Target, the group-specific protein (possibly just one domain of it): MIPAQVQVSIDEKAVQKFIEGELEKQINQQLLLVDINKLSELTCMSVRYLEEEILRDPRIRVHERKKNRKRWWLAQPTFKAIEEIVSEW

Starting binder, a nanobody of 118 residues: QVQLQESGGGLVQPGGSLRLSCAASGSLANASSDGWYRQVPGKERELVATISRDGKTDFADSARGRFTISRGNAKNTVYLQMNNLKPEDTAVYYCWSYTRGKGYETTWGQGTQVTVSS

Modelled complex:
């Protein structure tokens, strides 16, 4: 016999969206490298804005890596540096 | 225009210390960040240390834990304290000052030679 249980009504769509949000955060936190398009996606800044206003800052340039004419940045220190730059707004 | 002059380089044995100074001809109070980079001839330059306007610092992995960066009280000097020096730290060290805006960026001087050798 299963005793009566207190039922908790859960919105399954809200839970699924929360889990998907948390999973995306963990994937982004595990990123090793990012390119300009990923930076644009993560920051909601246009590629043009990033090039002109963000990526020229030496705090970002110290993390830039080039291979085969493509530019990459070390993800975690670059995110930290972008947060610092934005905090100066 | 602000000019930067580096000093404090020299010959030091492994495990030793040096303090580099970067003197500005004017105030650095409006700079977005200041810092140091180094270059071994024939190799790409390496940004070594940064310090933001509000004093937050960052370092290349090769320097983290061994180097510190600071500004003088009058905000016209930037220092790089280098401890536990290794032969791999041998390079010409250049200071820089960066001001965000119309793409303005400043690098200055001839640099100062740091040689770590027994």
């Amino acid at each position: 016999m299963i005793p009566a249980q207190v039922q908790v009504s859960i919105d399954e769509k809200a839970v699924q969206k929360f889990i998907e949000g948390e999973l995306e955060k963990q994937i982004n936190q595990q990123l090793l490298l990012v390119d300009i398009n990923k930076l644009s996606e993560l920051t909601c800044m246009s590629v043009r804005y990033l090039e002109e206003e963000i990526l020229r800052d030496p705090r970002i340039r110290v993390h830039e890596r080039k291979k085969n004419r493509k530019r990459w940045w070390l993800a975690q220190p670059t995110f930290k540096a972008i947060e610092e730059i934005v905090s100066e707004w | 225009q602000v000019q930067l002059q580096e000093s404090g380089g020299g010959l030091v044995q492994p495990g030793g210390s040096l303090r580099l100074s970067c003197a500005a001809s004017g105030s650095l109070a409006n700079a977005s960040s200041d810092g140091w980079y180094r270059q071994v001839p024939g190799k790409e330059r390496e940004l070594v240390a940064t310090i933001s306007r509000d004093g937050k610092t960052d370092f290349a992995d090769s320097a983290r834990g061994r180097f510190t960066i600071s500004r003088g009280n009058a905000k016209n000097t930037v220092y790089l304290q280098m401890n536990n020096l290794k032969p791999e730290d041998t390079a010409v060290y250049y200071c820089w000052s960066y001001t965000r805006g119309k793409g303005y960026e400043t690098t200055w001087g001839q640099g100062t030679q740091v040689t770590v050798s027994s």

The site is mostly helical and rich in charge. The target offers a stretch running through Asp57, Pro58, Arg59, Arg61 and Val62, flanked by acidic patches at Glu52 and Glu53 and at Glu83, Glu84 and Glu88. Numbering is sequential along each chain and follows no antibody scheme. The structures here are computed, so every effect on binding is a prediction, not a measurement.

Each variant is built on and compared with the baseline, the best design so far. Substituted residues always belong to the binder, and the partners they touch belong to the target.

The first variant changes serine 33 to arginine, lysine 56 to histidine and tyrosine 98 to asparagine. Ser33 rests on the target's Arg59, Lys56 on Glu84, and Tyr98 on Arg56, Asp57 and Pro58. Predicted binding is reduced, and no reliable pose emerges. Putting a positive charge beside Arg59 while removing an aromatic ring from Pro58 could explain it.

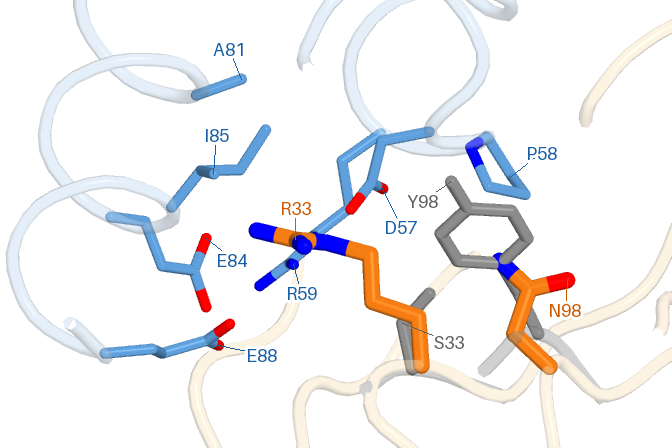
Serine 33 to arginine and tyrosine 98 to asparagine, laid onto the baseline pose, with old side chains gray, new ones orange and target residues such as Pro58 and Arg59 blue. In every panel, a dashed line is a polar contact in that particular model; some don't hold up in repeat predictions, and the text doesn't count them.

Next come serine 32 to glutamate, serine 33 to leucine and tyrosine 98 to tryptophan. Ser32 only grazes the target's Arg59 and Glu88, while the other two lie along the Arg56 to Arg59 stretch. This variant underperforms in silico, with its placement uncertain. All three side chains grow, so crowding is plausible.

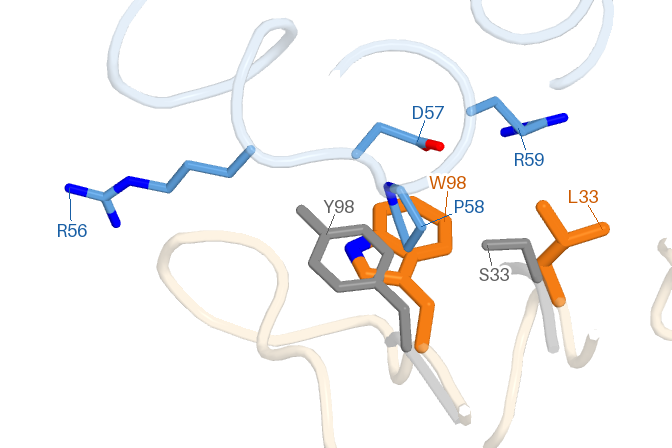
Tyrosine 98 to tryptophan and serine 33 to leucine beside target residues Arg56 to Arg59.

The same positions, with the same contacts, then take serine 32 to aspartate, serine 33 to glycine and tyrosine 98 to phenylalanine. Predicted binding is weaker, and the pose is unresolved. Bulk is an unlikely cause here. Glycine may loosen CDR1, or aspartate may repel the target's Glu88.

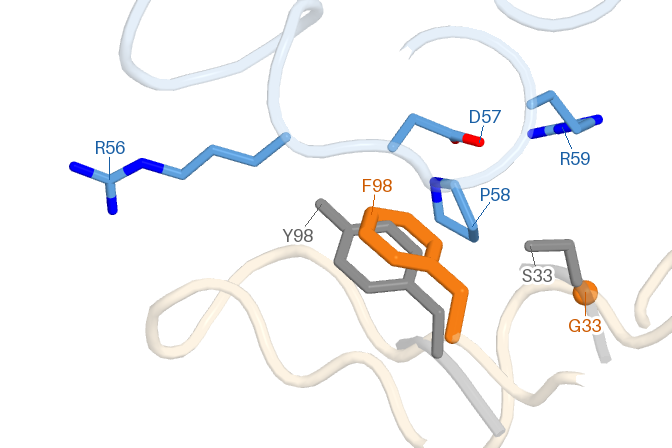
Tyrosine 98 to phenylalanine and serine 33 to glycine near the target's Pro58 and Arg59.

Binder Ser52 brushes the target's Arg59, Glu84 and Glu88. Serine 52 to glutamate is combined with lysine 56 to asparagine and tyrosine 98 to lysine, at the contacts with Glu84 and Pro58. The result is inferior by the score and has no dependable pose. Glu52 of the binder would face two acids, and Lys98 would approach the target's Arg56, so repulsion may contribute.

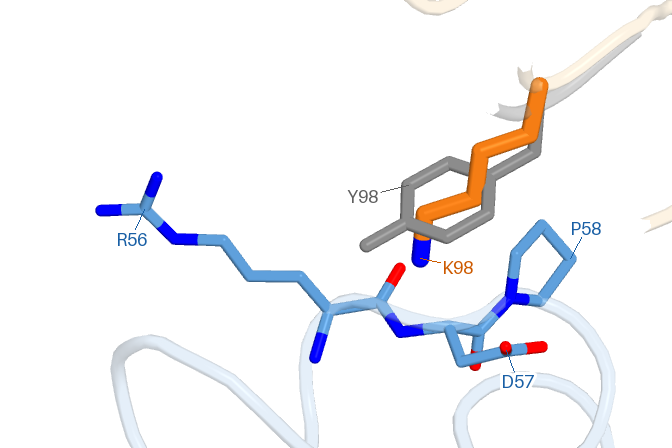
Tyrosine 98 to lysine, laid onto the baseline pose by the target's Arg56, Asp57 and Pro58.

Another set at those three contacts is serine 52 to histidine, lysine 56 to arginine and tyrosine 98 to methionine. It is predicted to weaken binding, again without a settled pose. The charge at 56 is preserved, which points tentatively to the added bulk at 52 or the missing ring at 98.

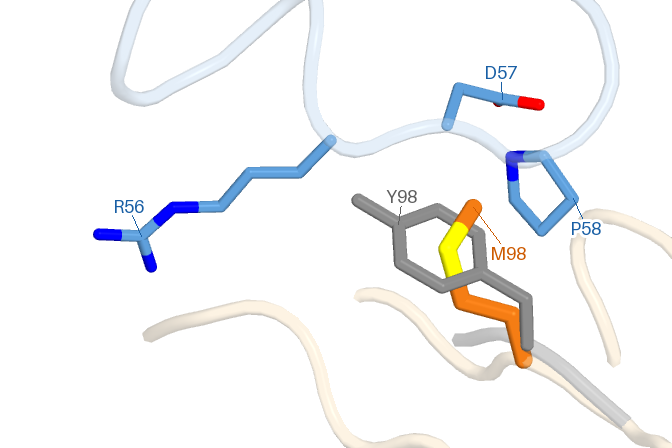
Tyrosine 98 to methionine, laid onto the baseline pose by the target's Asp57 and Pro58.

In CDR3, arginine 100 to methionine accompanies glycine 101 to serine and glutamate 105 to arginine. Arg100 sits near the similarly charged Arg59 of the target, Gly101 skims Glu53, and Glu105 skims Arg56. Predicted binding is reduced, with no clear docking position. One possible repulsion may simply be traded for another, between binder Arg105 and target Arg56.

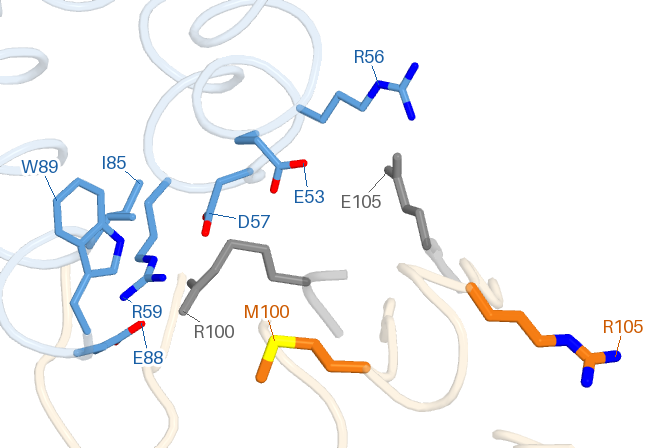
Arginine 100 to methionine and glutamate 105 to arginine, laid onto the baseline pose near the target's Arg56 and Arg59.

The following variant carries aspartate 54 to arginine, aspartate 58 to asparagine and tyrosine 104 to lysine. Asp54 lies close to the target's acidic Glu88, Asp58 lightly touches His63, and Tyr104 has no consistent partner. It outperforms in silico, and all three substitutions enter the baseline. Lys104 forms a salt bridge with Glu53 and lies against Glu52 and Arg56, while Asn58 meets Glu84. Arg54 makes no lasting contact. Removing two acids and adding two bases probably suits the target's acidic patches.

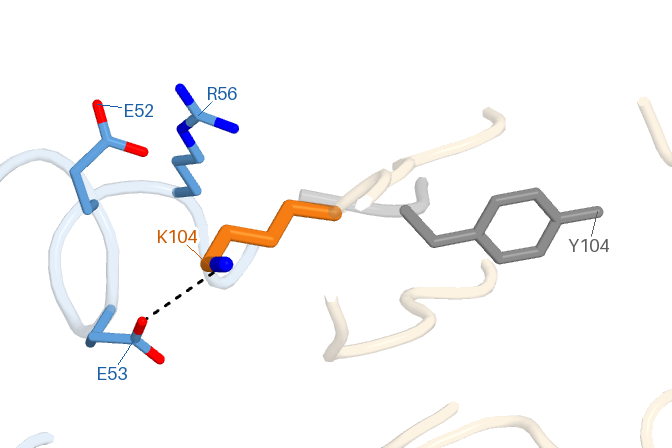
Tyrosine 104 to lysine beside the target's Glu52, Glu53 and Arg56.

On this baseline come tyrosine 98 to phenylalanine, threonine 99 to tryptophan and lysine 104 to histidine. Tyr98 covers the target's Arg56 to Pro58, Thr99 has no steady partner, and Lys104 pairs with Glu53. Predicted binding is weaker. Phe98 keeps Asp57 and Pro58 but loses Arg56, and Trp99 finds no partner. His104 makes only a hydrogen bond to Glu53. Binder Arg100 gains one to that residue's backbone, but this apparently does not make up for the lost salt bridge and packing.

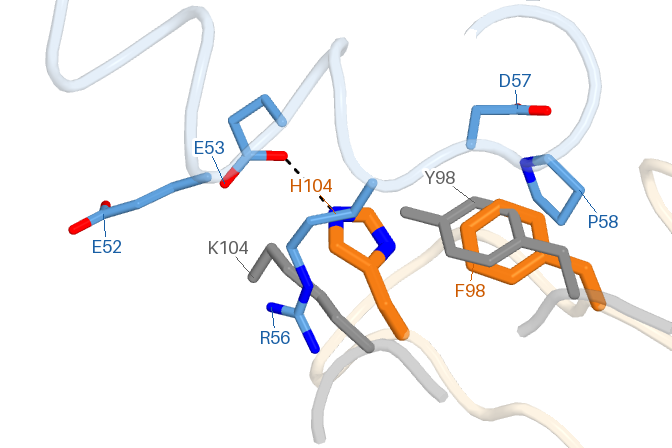
Tyrosine 98 to phenylalanine and lysine 104 to histidine near the target's Glu53, Asp57 and Pro58.

Serine 32 to alanine, serine 33 to glutamine and serine 52 to asparagine alter one contact with the target's Arg59, made by Ser33, and two faint ones with Glu88. The variant is inferior by the score. Gln33 still lies on Arg59, Asn52 still grazes Glu88, and Ala32 loses touch. Binder Arg45 and Leu47 even gain contacts, so the interface does not readily explain the result.

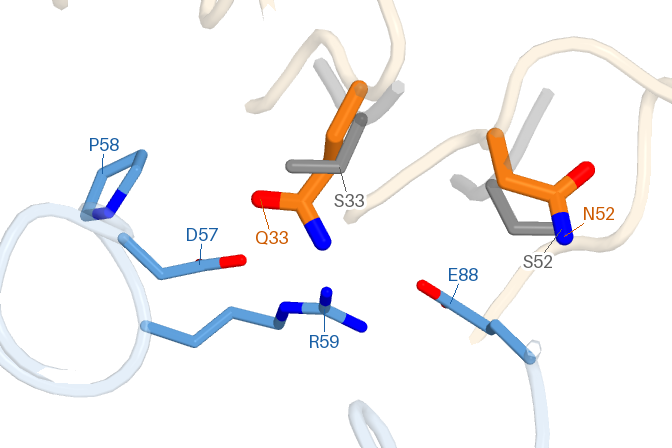
Serine 33 to glutamine and serine 52 to asparagine near the target's Arg59 and Glu88.

Then serine 32 to histidine is tried with threonine 50 to arginine and asparagine 58 to arginine. The old residues respectively graze the target's Glu88, press on Arg59 and rest on Glu84. Predicted binding is much weaker, and no trustworthy pose remains. Arg50 would bring bulk and like charge against Arg59, which suggests that positive charge helps only in the right places.

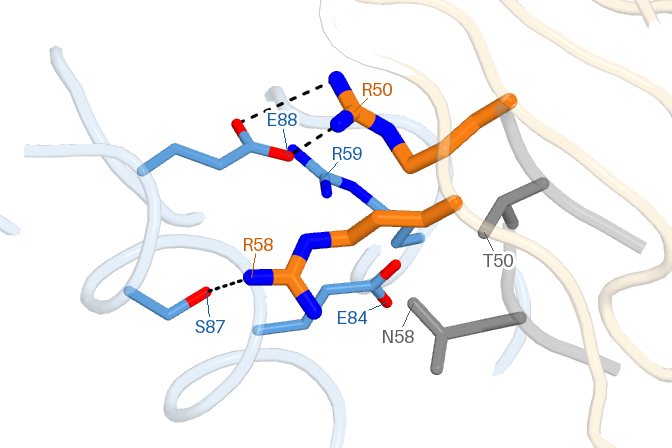
Threonine 50 to arginine and asparagine 58 to arginine near the target's Arg59 and Glu84.

Tyrosine 98 to glutamine, arginine 100 to tyrosine and glycine 103 to aspartate all fall in CDR3. Tyr98 lies over the target's Pro58, Arg100 now forms a salt bridge with Asp57 while staying near Arg59, and Gly103 has no regular contact. This set underperforms badly in silico, leaving the pose undefined. Losing the ring at 98 or adding an acid next to binder Lys104 may be responsible.

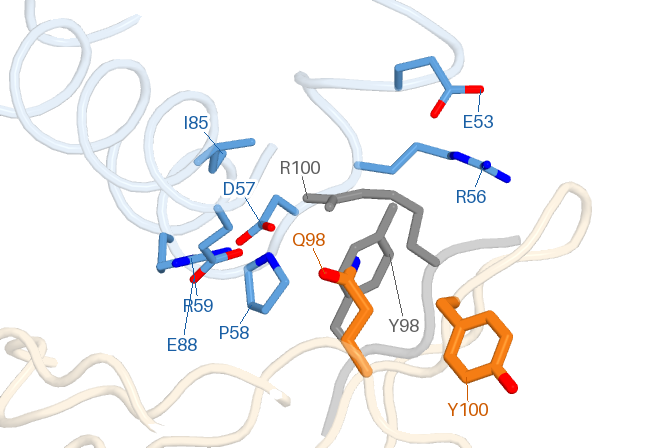
Tyrosine 98 to glutamine and arginine 100 to tyrosine near the target's Asp57, Pro58 and Arg59.

Asparagine 30 to glycine, at a position without a steady partner, joins asparagine 58 to aspartate and lysine 104 to leucine, which touch the target's Glu84 and Glu53 respectively. Predicted binding is sharply reduced, with no convincing pose. Charge is a likely reason, since an acid returns beside Glu84 and leucine cannot form the salt bridge.

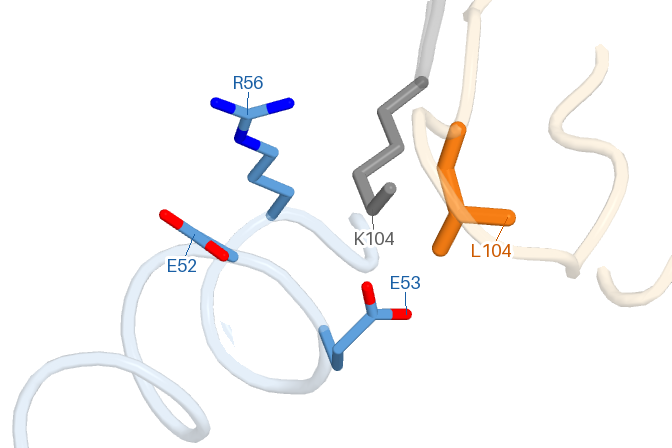
Lysine 104 to leucine beside the target's Glu52, Glu53 and Arg56.

The next combination is serine 33 to glutamate, tyrosine 98 to glycine and threonine 106 to valine. Ser33 and Tyr98 rest on the target's Arg59 and Pro58, and Thr106 hydrogen-bonds to Arg61. It is far inferior by the score and cannot be placed reliably. Any attraction between Glu33 and Arg59 is presumably outweighed by losing the ring and the threonine hydroxyl.

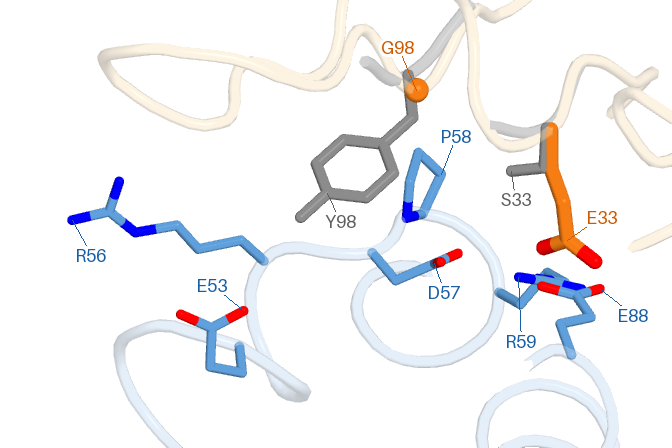
Serine 33 to glutamate and tyrosine 98 to glycine, laid onto the baseline pose near the target's Pro58 and Arg59.

Serine 33 to alanine, threonine 50 to valine and arginine 100 to tyrosine surround the target's Arg59. The first two old residues touch it, and Arg100 sits nearby, paired with Asp57. Predicted binding is improved, and this becomes the baseline. Ala33 stays on Arg59, and Val50 extends its contact to Pro58 and Val62. Tyr100 lies against Ile85 and Trp89 and hydrogen-bonds to the latter. Binder Ser32 gains a hydrogen bond to Glu88, Ser52 settles on Arg59, and Arg54 reaches Glu84.

Better nonpolar packing and less repulsion near Arg59 probably both help. Tyr100 also appeared in a much poorer variant, so its companions seem to matter.

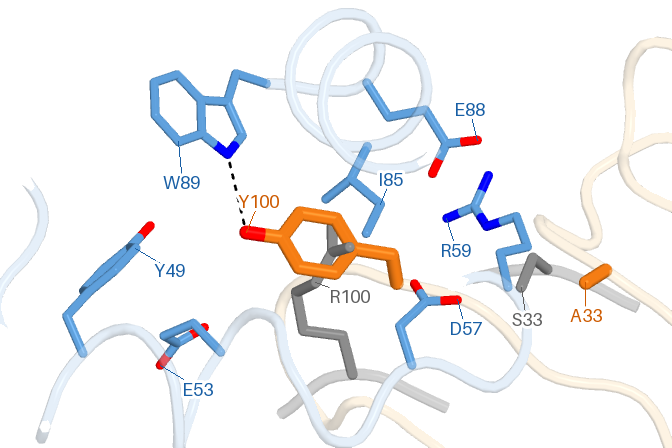
Arginine 100 to tyrosine and serine 33 to alanine among the target's Arg59, Ile85 and Trp89.

From there, serine 32 to alanine, phenylalanine 59 to tyrosine and tyrosine 98 to threonine are made together. Ser32 bonds to the target's Glu88, Phe59 skims Val62, and Tyr98 covers Asp57 and Pro58. The set is predicted to weaken binding greatly, and the pose becomes uncertain. Alanine cannot keep that hydrogen bond, and threonine likely covers the proline poorly.

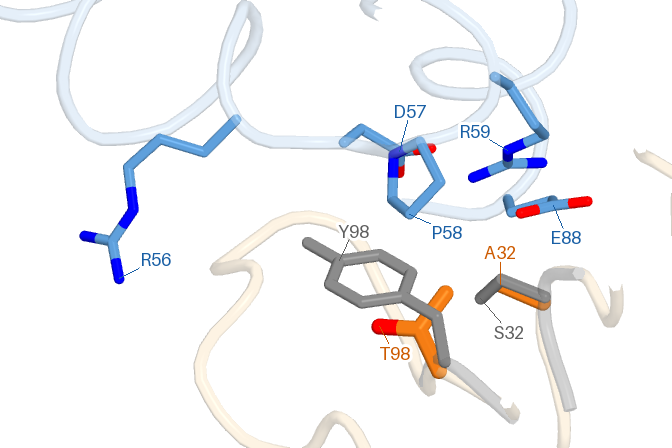
Tyrosine 98 to threonine and serine 32 to alanine near the target's Pro58 and Glu88.

Another variant has alanine 33 to glutamine, serine 52 to tyrosine and arginine 54 to methionine. Ala33 and Ser52 touch the target's Arg59, Ser52 also hydrogen-bonds to Glu84, and Arg54 lies on Glu84 and bonds to Ser87. Predicted binding is far weaker, and the binder shifts. Gln33 bonds to Asp57 and Tyr52 to Arg59, while Met54 loses contact. The framework picks up contacts, but binder Arg45 nears the positive Arg65, Ser32 releases Glu88 and Val50 leaves Val62. The larger side chains seem to push the binder out of position.

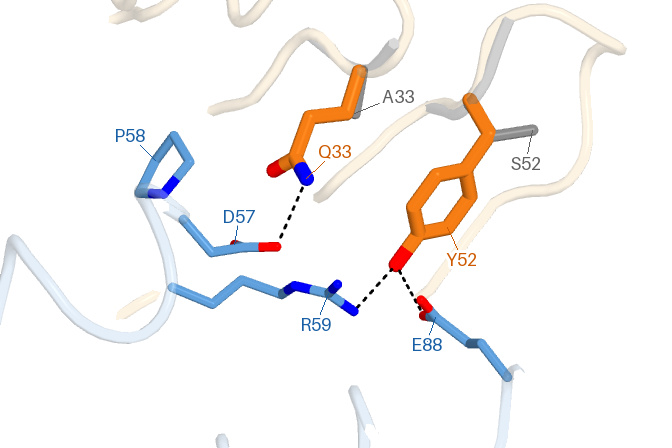
Serine 52 to tyrosine and alanine 33 to glutamine near the target's Asp57 and Arg59, with the old binder laid onto the new pose.

Serine 52 to proline comes with arginine 53 to glutamine and phenylalanine 59 to isoleucine. Ser52 engages the target's Arg59 and Glu84, Arg53 brushes Glu84 and Glu88, and Phe59 brushes Val62. The variant underperforms in silico. Pro52 keeps Arg59 but loses the hydrogen bond, Gln53 and Ile59 have no stable partners, and binder Arg54 lets go of Glu84 and Ser87. CDR2 appears to lose its hold on the acidic helix.

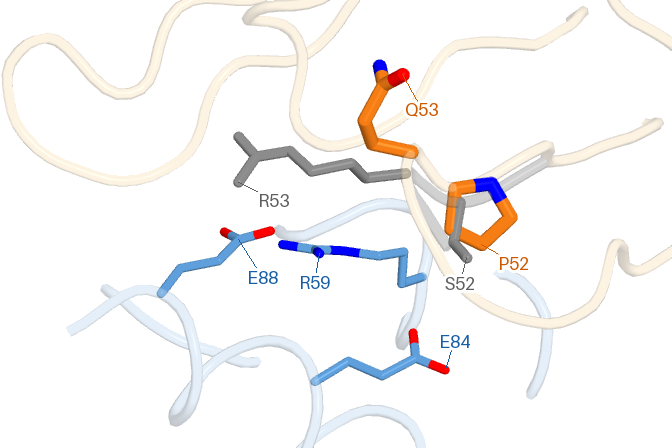
Serine 52 to proline and arginine 53 to glutamine near the target's Arg59, Glu84 and Glu88.

Lysine 56 to asparagine is then combined with asparagine 58 to glycine and tryptophan 96 to phenylalanine. In this baseline, Lys56 grazes the target's Lys80, Asn58 rests on Val62 and His63, and Trp96 on Pro58. Predicted binding is stronger, and all three are kept. Asn56 hydrogen-bonds to Lys80 and Glu84, Gly58 retains only light contact, and Phe96 stays on Pro58. Binder Leu47 also gains Pro58, and the backbones of Arg54 and Phe59 bond to Glu84 and Arg65.

Smaller side chains may let the surfaces close up, with one less positive charge near Lys80. Asn56 was part of an earlier losing set, so it cannot take the credit alone.

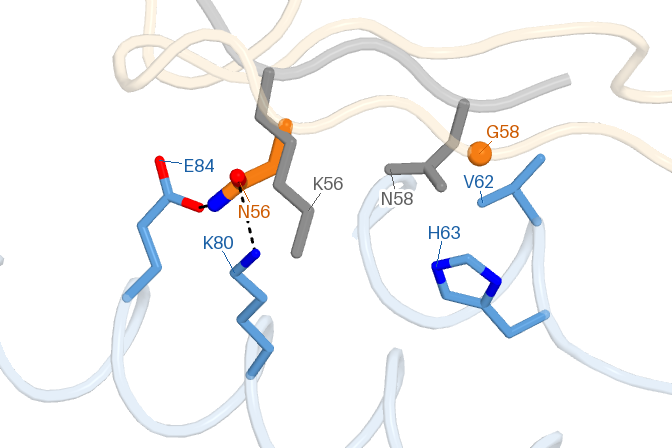
Lysine 56 to asparagine and asparagine 58 to glycine near the target's Val62, His63, Lys80 and Glu84.

That variant is the best overall. It is far superior to the start by the score and has a confidently modeled interface. Its sequence is: QVQLQESGGGLVQPGGSLRLSCAASGSLANASADGWYRQVPGKERELVAVISRRGNTGFADSARGRFTISRGNAKNTVYLQMNNLKPEDTAVYYCFSYTYGKGKETTWGQGTQVTVSS

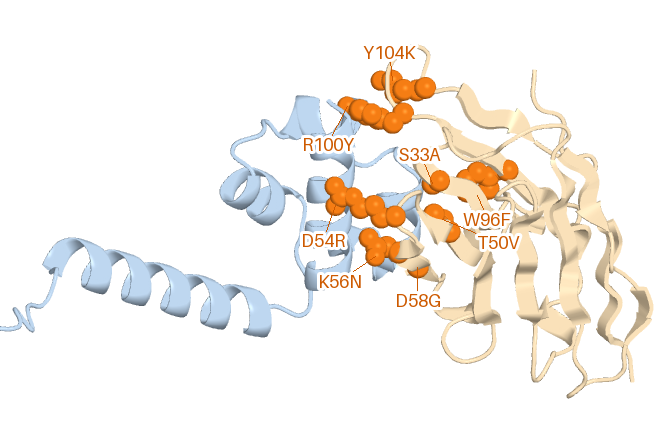
The whole final complex, with the target pale blue, the binder pale orange and side chains that differ from the start as orange spheres.

The predictions favor a nonpolar center over the target's Pro58, Arg59 and Val62, supplied by binder Ala33, Leu47, Val50, Phe96 and Tyr98. Every variant that replaces Tyr98 does worse, though each carries other substitutions too. Tyrosine at 100 adds an aromatic contact with the target's Ile85 and Trp89.

Around that center, they favor matched charges: binder Lys104 with target Glu53, Arg53 with Glu88, Arg54 with Glu83, and Asp61 with Arg65. Compact polar residues supply hydrogen bonds, from binder Ser32 to Glu88, Ser52 to Glu84, and Asn56 to Lys80 and Glu84. Glycine is accommodated at binder position 58, and framework Tyr37 bonds to the target's Arg61.

The models argue against bulk at binder positions 32, 33 and 52, positive charge aimed at the target's Arg59, acids facing Glu84 or Glu88, and giving up the ring at 98 or the charge at 104. Because the substitutions come in groups, these preferences are inferences about combinations more than rules for single residues.